Scientist: A tryptophan on one of the target's helices stands out at this site, beside a short strand. The target is a bacterial nucleoside phosphorylase domain-containing protein: MKPNILACFAVEEEAKPFRKIARDYSAIQILVTGIGRNNARKATLRAIEQTSPETVFTCGFAGGLNPAHSSGKVLYACDESFPYHDSLAKAGAISASFYCAERVLITADEKETARDTTQADAVEMESGAIWEVCRESSIPCCTLRVVSDAANETLPLDFNRTLSSDHTINHAALAKELLKNPRRIPELIRFRRQISGCAEQLATVLARTVLPQIQSKP

The binder is a nanobody that starts as: QVQLQESGGGLVQAGGSLRLSCAASGTDIRFNKMGWYRQAPGKEREFVATISSSGSTDYADSVKGRFTISRDNAKNTVYLQMNSLKPEDTAVYYCAVPGSFITRRGRLEDYWGQGTQVTVSS

The two are predicted to dock like this:
């Protein structure tokens, strides 16, 4: 069975709201790739070789670099020939450019520097690798990502320090970061609530983009 | 603007060594995968080596064991140490920030240096 859509997310937290919607649609395959370029490339290539999807979306959170895009805005990049291109704006997504970094940009100053040097609207860690795989495989690709943290926001923790070398969450390292800065726990709780809302908004926009063309399971 | 400036190329006898340098500006290599690619006359550009922000390296089979990529984050500079050079290593060598920007129109862009010529005589 060849899916119409392979929807790639780095982590389950990004995917969870859309997974609830997608389980009614056999034409949609969800892939949780893992964080970062290497994990994204390996997982996406394997999935494409197994199922040969018609299109790929690289989805998830992004750090805002353009001050015009507040937390919760859903941004996209794709060619005009992408099968769902005309649906994206109607669904509420905003055309944007993306800087594909190898680490999370934590501070507002880091994000300002990245904006000044790249002129990108947002930053994230997986799309570059997924686009490379799609180009190699001749499959249309779209980035669809929600701004989790606006350009002027500094993240509550250096999330780079909570990852193992293979970009999986190191729970001991996370606990250590929280023990160093217990005042950060309320900030982290607020941030998790914020990004949970972002993940819901992303799922809404993705569903509006793709579901009109796809039949649900009987 | 991302700018990459290669240096260290030249003419060398087979079996010899060269060290290429790539000085980056307009980007912080701490946040990027960096790479070396090469293009021989009349051929397509090919992958040589990459180094991730965490230091993980990958090499083309044709250069494994002979070439070493490294980075100096303080100098914002990437290196390619090339040992046991062969005539087939003759090419223009390019430093790159591969796949780091996606345009609104859905183009994946790499940033490239101007290249440095390496010529290996037999």
């Amino acid at each position: 069975m060849k899916p119409n859509i392979l929807a790639c997310f780095a982590v389950e937290e990004e995917a969870k709201p859309f997974r609830k919607i997608a389980r009614d649609y056999s034409a949609i395959q969800i892939l949780v790739t893992g964080i970062g370029r290497n994990n994204a490339r390996k997982a996406t290539l394997r999935a494409i070789e197994q199922t040969s999807p018609e299109t790929v979306f690289t989805c998830g959170f992004a750090g805002g670099l353009n001050p015009a895009h507040s937390s919760g805005k859903v941004l996209y990049a794709c060619d005009e020939s992408f099968p769902y291109h005309d649906s994206l704006a109607k669904a509420g997504a905003i055309s944007a450019s993306f800087y594909c970094a190898e680490r999370v940009l934590i501070t507002a100053d880091e994000k300002e520097t990245a904006r000044d040097t790249t002129q990108a609207d947002a930053v994230e860690m997986e799309s570059g690798a997924i686009w490379e795989v799609c180009r190699e495989s001749s499959i249309p690709c779209c980035t669809l990502r929600v701004v989790s943290d606006a350009a002027n926001e500094t993240l509550p923790l250096d999330f780079n320090r909570t990852l193992s070398s293979d970009h999986t969450i190191n729970h001991a390292a996370l606990a250590k970061e929280l023990l160093k800065n217990p005042r950060r726990i309320p900030e982290l709780i607020r941030f998790r609530r914020q990004i949970s809302g972002c993940a819901e908004q992303l799922a809404t926009v993705l569903a509006r983009t793709v579901l009109p063309q796809i039949q649900s399971k009987p | 603007q991302v700018q990459l400036q290669e240096s260290g190329g030249g003419l060398v006898q087979a079996g010899g060594s060269l060290r290429l340098s790539c000085a980056a500006s307009g980007t912080d290599i701490r946040f990027n995968k960096m790479g070396w690619y090469r293009q021989a006359p009349g051929k397509e550009r090919e992958f040589v080596a990459t180094i991730s922000s965490s230091g993980s390296t990958d090499y083309a089979d044709s250069v494994k064991g002979r070439f070493t990529i490294s980075r100096d984050n303080a100098k914002n500079t990437v290196y390619l140490q090339m040992n046991s050079l062969k005539p087939e290593d003759t090419a223009v060598y390019y430093c790159a920030v591969p796949g780091s920007f996606i345009t609104r129109r859905g183009r994946l862009e790499d940033y490239w240096g101007q290249g440095t010529q390496v010529t290996v005589s037999s």

What kind of evidence is there?

Colleague: The complexes are modelled and the binding outcomes predicted from them, so nothing is measured. That tryptophan is target W131, and the nanobody's CDR3 runs along the strand, target F98 to C100. Numbering is sequential along each chain, with no antibody scheme. Mutations are always in the nanobody, and each variant is compared with the parent sequence, the best design so far.

Scientist: What do S100A and I102L do together in CDR3?

Colleague: S100 pairs backbones with target C100, while I102 pairs with target F98 and rests against C100, S127 and W131. The variant scores above the start and becomes the parent sequence. Both backbone bonds persist, and L102 sits against target A77, F98 and W131. Leucine may fit this hydrophobic patch better, though neither mutation is isolated.

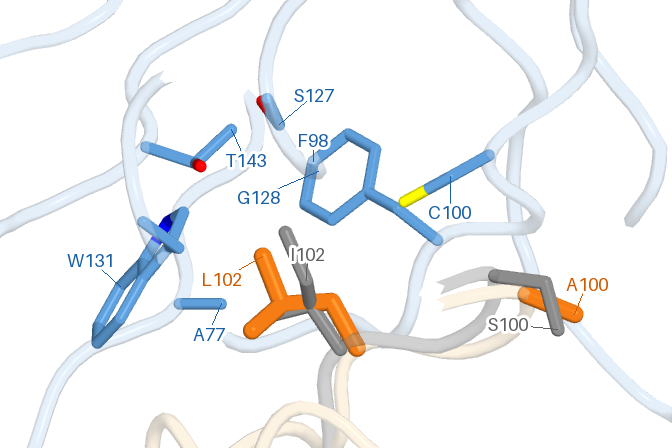
I102L and S100A near target A77, F98, C100 and W131, with old side chains gray, new ones orange and target residues blue. Here and below, any dashes link polar atoms that lie close in one sampled model; the discussion ignores those that don't recur across predictions.

Scientist: And R105W with L108N, further along that loop?

Colleague: R105 has a backbone bond to target D79 and a salt bridge to E80, and L108 leans on target G128 and E132. This pair comes out far behind in the prediction. W105 keeps only the backbone bond, while N108 hydrogen-bonds to target G128 and R135. Those bonds probably cannot replace the lost charge pairing and leucine packing.

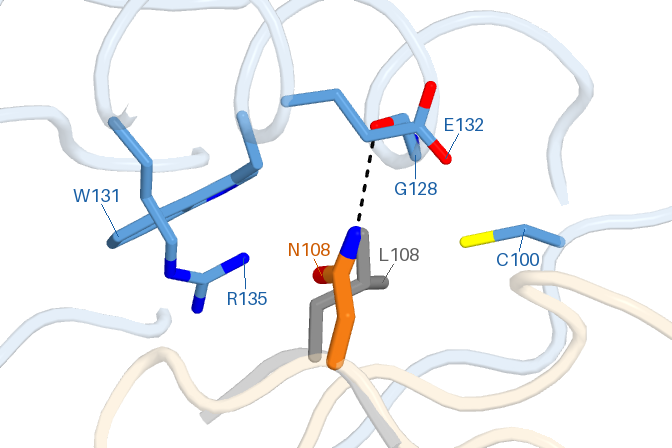
L108N with target G128, W131, E132 and R135.

Scientist: What about L108Y alone?

Colleague: It replaces the same leucine on target G128 and E132, and gives a much poorer predicted binder. The tyrosine contacts target C100 and bonds to the G128 backbone, but leaves E132. A compact nonpolar side chain seems to suit this helix surface.

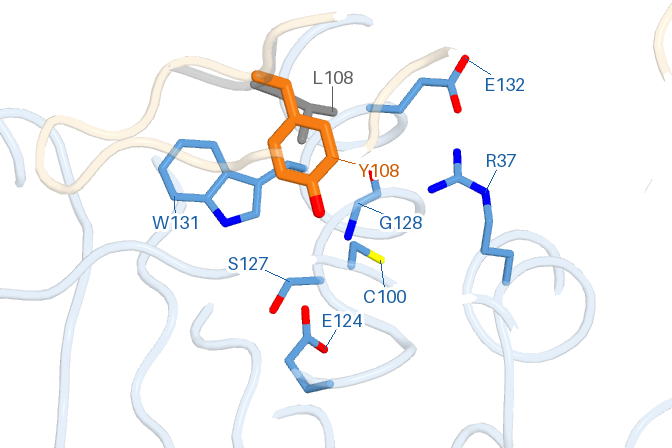
L108Y with target C100, G128 and E132.

Scientist: How does R105K fare?

Colleague: The arginine holds target D79 by the backbone and E80 by charge. With lysine, the variant scores about level with the parent sequence, which stays. Both interactions survive, suggesting that either positive side chain serves.

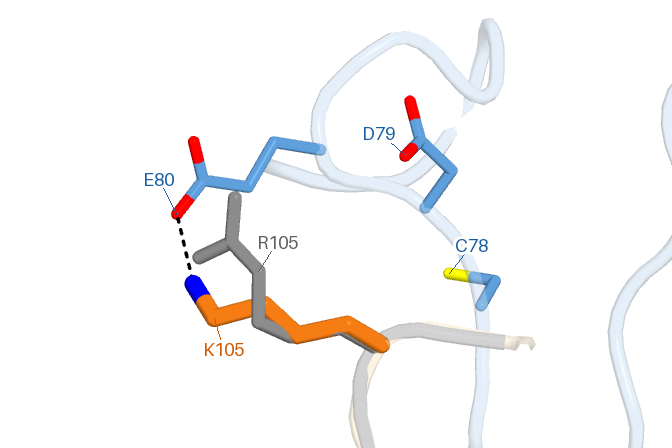
R105K beside target C78, D79 and E80.

Scientist: Suppose K33E in CDR1 comes with R104F in CDR3?

Colleague: K33 lies near the like-charged target R37 and makes a backbone hydrogen bond with target E102. R104 bonds to target C78 and S95, lies along S95 to S97, and salt-bridges D121. The variant is less likely to bind, by the model. E33 gains a salt bridge to R37 but now shares E102's charge, and F104 retains only C78 and A96. Losing the arginine's network may outweigh the gain.

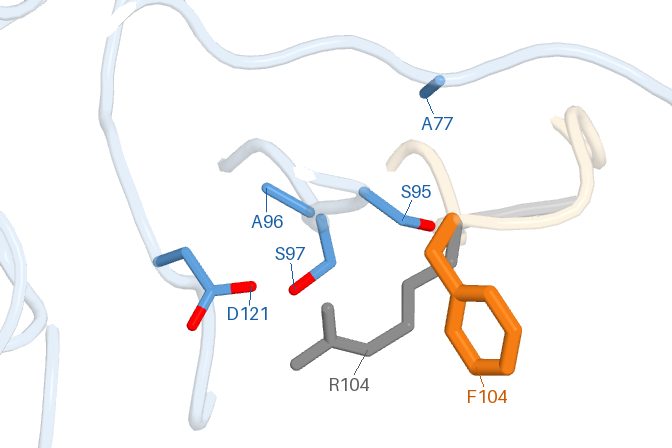
R104F with target S95, A96, S97 and D121.

Scientist: What happens with S53Y in CDR2?

Colleague: S53 hydrogen-bonds to target E102 through both backbone and side chain, and nestles against E102 and R103. The variant scores far below the parent sequence. Tyrosine reaches target H167 but gives up the side-chain bond to E102 and the R103 contact. Serine's short reach probably places its hydroxyl where the glutamate can use it.

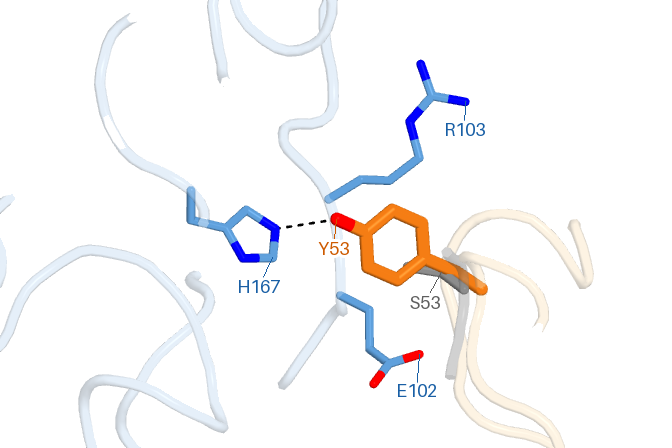
S53Y with target E102, R103 and H167.

Scientist: And S53I combined with A100V?

Colleague: S53 has those bonds to target E102, and A100 its backbone pairing with target C100. The result is a much poorer predicted binder. V100 keeps the pairing and adds contact with target Y99, but I53 makes no hydrogen bond to E102. I suspect the missing serine, although valine could contribute.

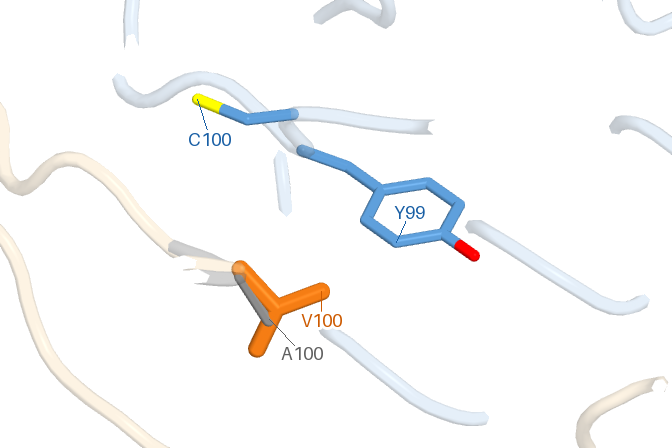
A100V beside target Y99 and C100.

Scientist: What does A100Y do?

Colleague: The alanine offers just that backbone link to target C100. This variant comes out ahead in the prediction and is the new parent sequence. Y100 preserves the link and lays its ring against target Y99 and T118, likely covering surface that alanine cannot reach.

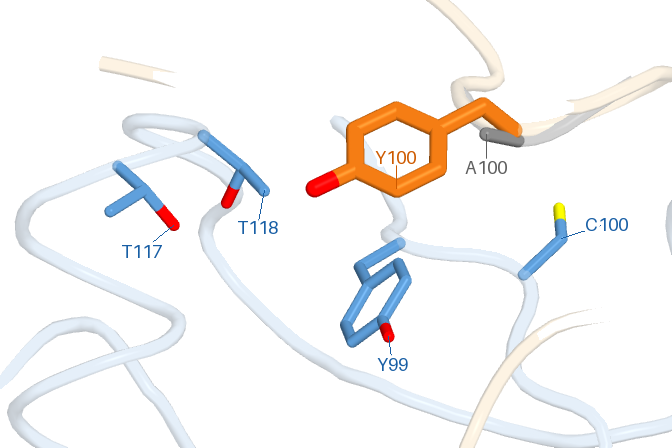
A100Y with target Y99, C100, T117 and T118.

Scientist: How about L102W?

Colleague: L102 fits against target A77, F98 and W131 and pairs backbones with F98. The variant is far less likely to bind, by the model. No reliable pose emerges, so its contacts are unknown. The indole may be too bulky for that space.

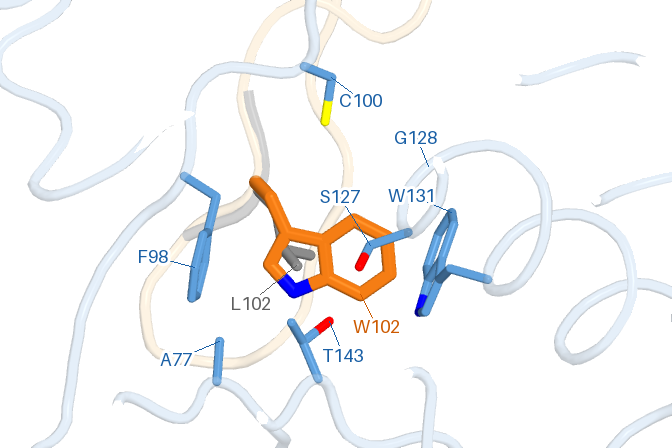
L102W among target A77, F98, C100 and W131.

Scientist: What of G26M in CDR1 with T103N in CDR3?

Colleague: G26 makes a backbone hydrogen bond with target T117, and T103 only grazes target A77, A96 and S97. The prediction is essentially a tie, so neither mutation is kept. The new residues reproduce those contacts, which seem to depend little on either side-chain change.

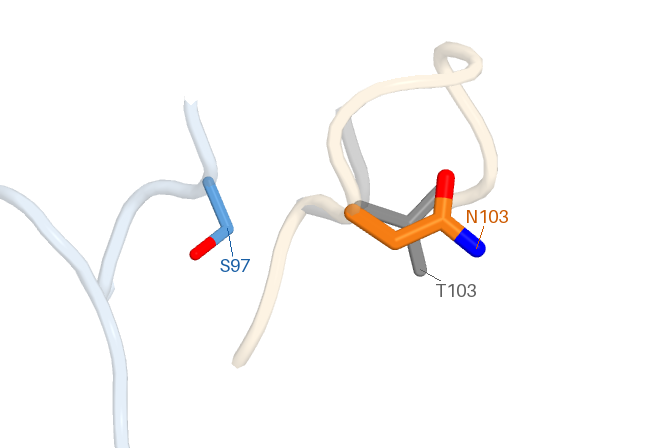
T103N beside target S97.

Scientist: And D28I, in CDR1?

Colleague: D28 has no lasting contact with the target. The variant is a better predicted binder and takes over as the parent sequence. I28 merely brushes target Y99, but nanobody Q1 and V2 now pair backbones with target T117, and Q1 with D116 too. The effect may be indirect, with removal of the charge letting the N-terminus settle.

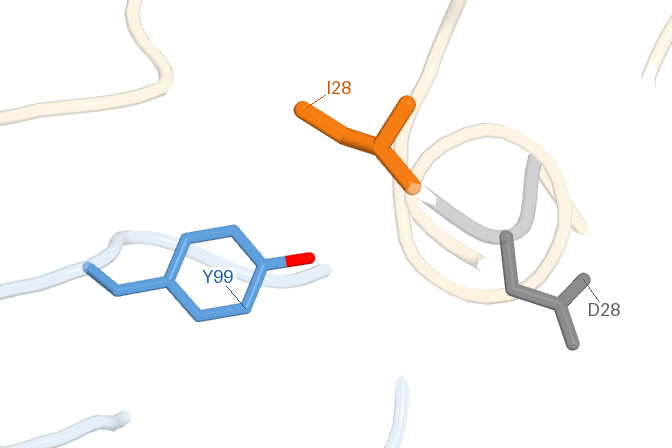
D28I near target Y99.

Scientist: What follows from R30Y in CDR1 plus G106E in CDR3?

Colleague: R30 salt-bridges target E110 while near the positive R103, and G106 lightly touches target C78, D79 and W131. The variant scores far below the parent sequence, and the model cannot place it reliably. A lost salt bridge could be responsible, or a new acid crowded beside D79.

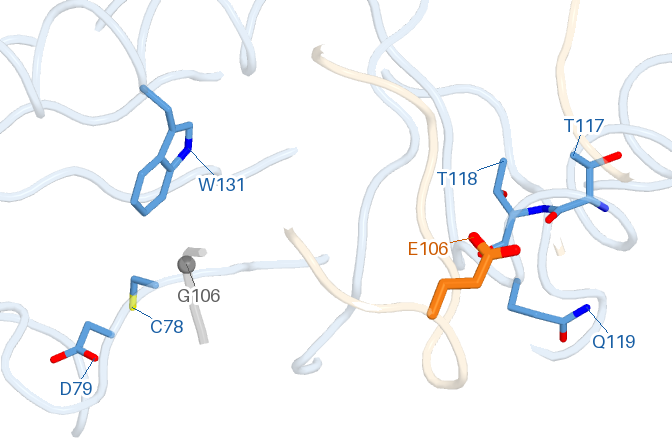
G106E near target C78, D79 and W131, with the variant laid onto the parent sequence's pose.

Scientist: What about K33N?

Colleague: K33 sits near target R37 and has its backbone bond with target E102. The variant comes out behind in the prediction. N33 touches E102 without that bond, and nanobody S53 loses its hold on E102 too. Lysine may help organize this acidic spot despite the nearby arginine.

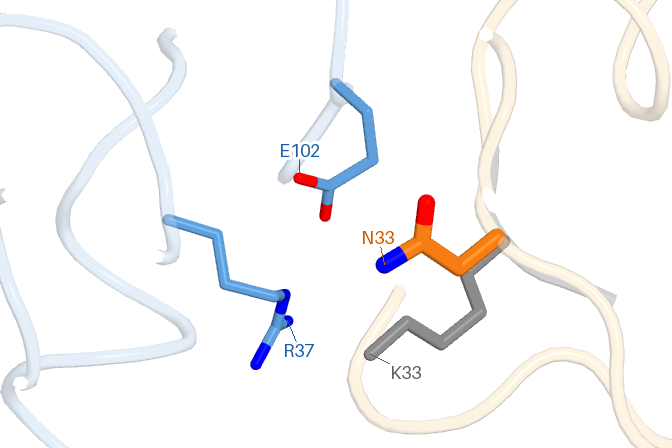
K33N with target R37 and E102.

Scientist: And I28Y together with T103Q?

Colleague: I28 skims target Y99, and T103 skims target A77, A96 and S97. The variant is a far poorer predicted binder, with no dependable pose. Both replacements are larger, but such light contacts do not explain the drop or show which matters.

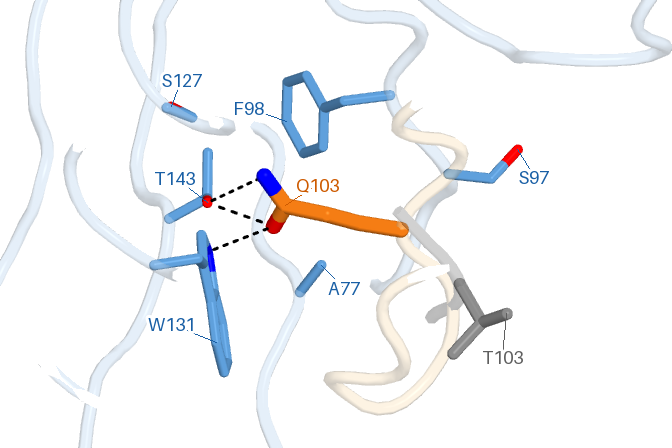
T103Q near target A77, S97 and F98.

Scientist: How does L102S compare?

Colleague: It replaces the leucine lodged against target A77, F98 and W131. The variant is much less likely to bind, by the model, and its placement is uncertain. A small polar side chain would presumably leave that hydrophobic patch unfilled.

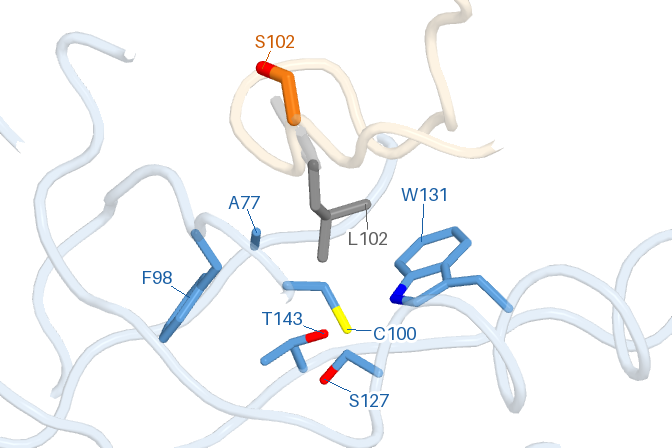
L102S among target A77, F98 and W131.

Scientist: And L102G?

Colleague: This removes the side chain from that same target patch of A77, F98 and W131. It scores far below the parent sequence, again without a trustworthy pose. Glycine offers no side-chain packing and may loosen the backbone pairing. Taken with tryptophan and serine, it suggests a need for a medium-sized hydrophobic residue.

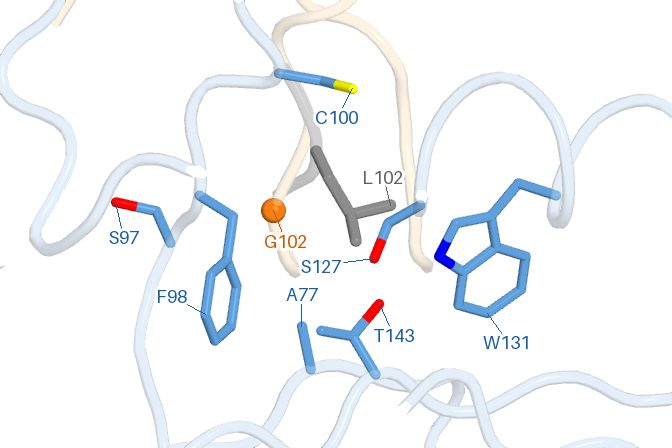
L102G among target A77, F98 and W131.

Scientist: Which design is best overall?

Colleague: The one carrying D28I, S100Y and I102L. It is a far better predicted binder than the start, with a confidently modelled interface: QVQLQESGGGLVQAGGSLRLSCAASGTIIRFNKMGWYRQAPGKEREFVATISSSGSTDYADSVKGRFTISRDNAKNTVYLQMNSLKPEDTAVYYCAVPGYFLTRRGRLEDYWGQGTQVTVSS

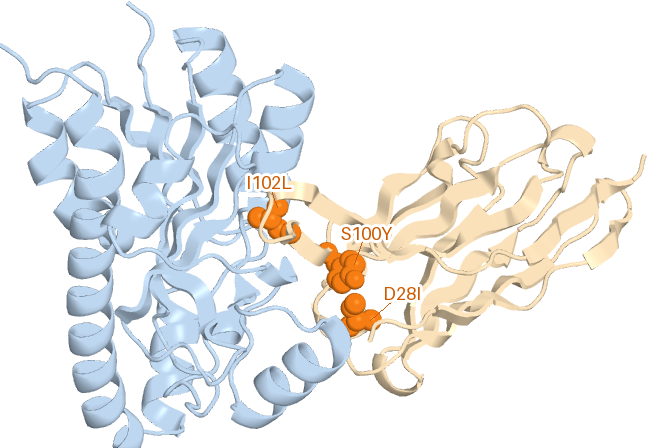
The final complex, with the target pale blue, the binder pale orange and side chains that differ from the start as orange spheres.

Scientist: So what does this target want from a binder?

Colleague: The predictions favor a CDR3 that pairs backbones with target F98 and C100, with tyrosine at nanobody position 100 reaching target T118 and leucine at 102 against target W131. They favor keeping nanobody R104 for target D121, a positive residue at 105 for target E80, and leucine at 108 on the helix.

Elsewhere in the nanobody, they favor S53 and K33 at target E102, and isoleucine over aspartate at 28. The best design also retains R30 and F31 against target E110, and F101 against target S97 and A120. The changes to avoid are very large or very small residues at 102, tyrosine at 53 or 108, asparagine at 33, and probably any trade of an established salt bridge for an aromatic ring.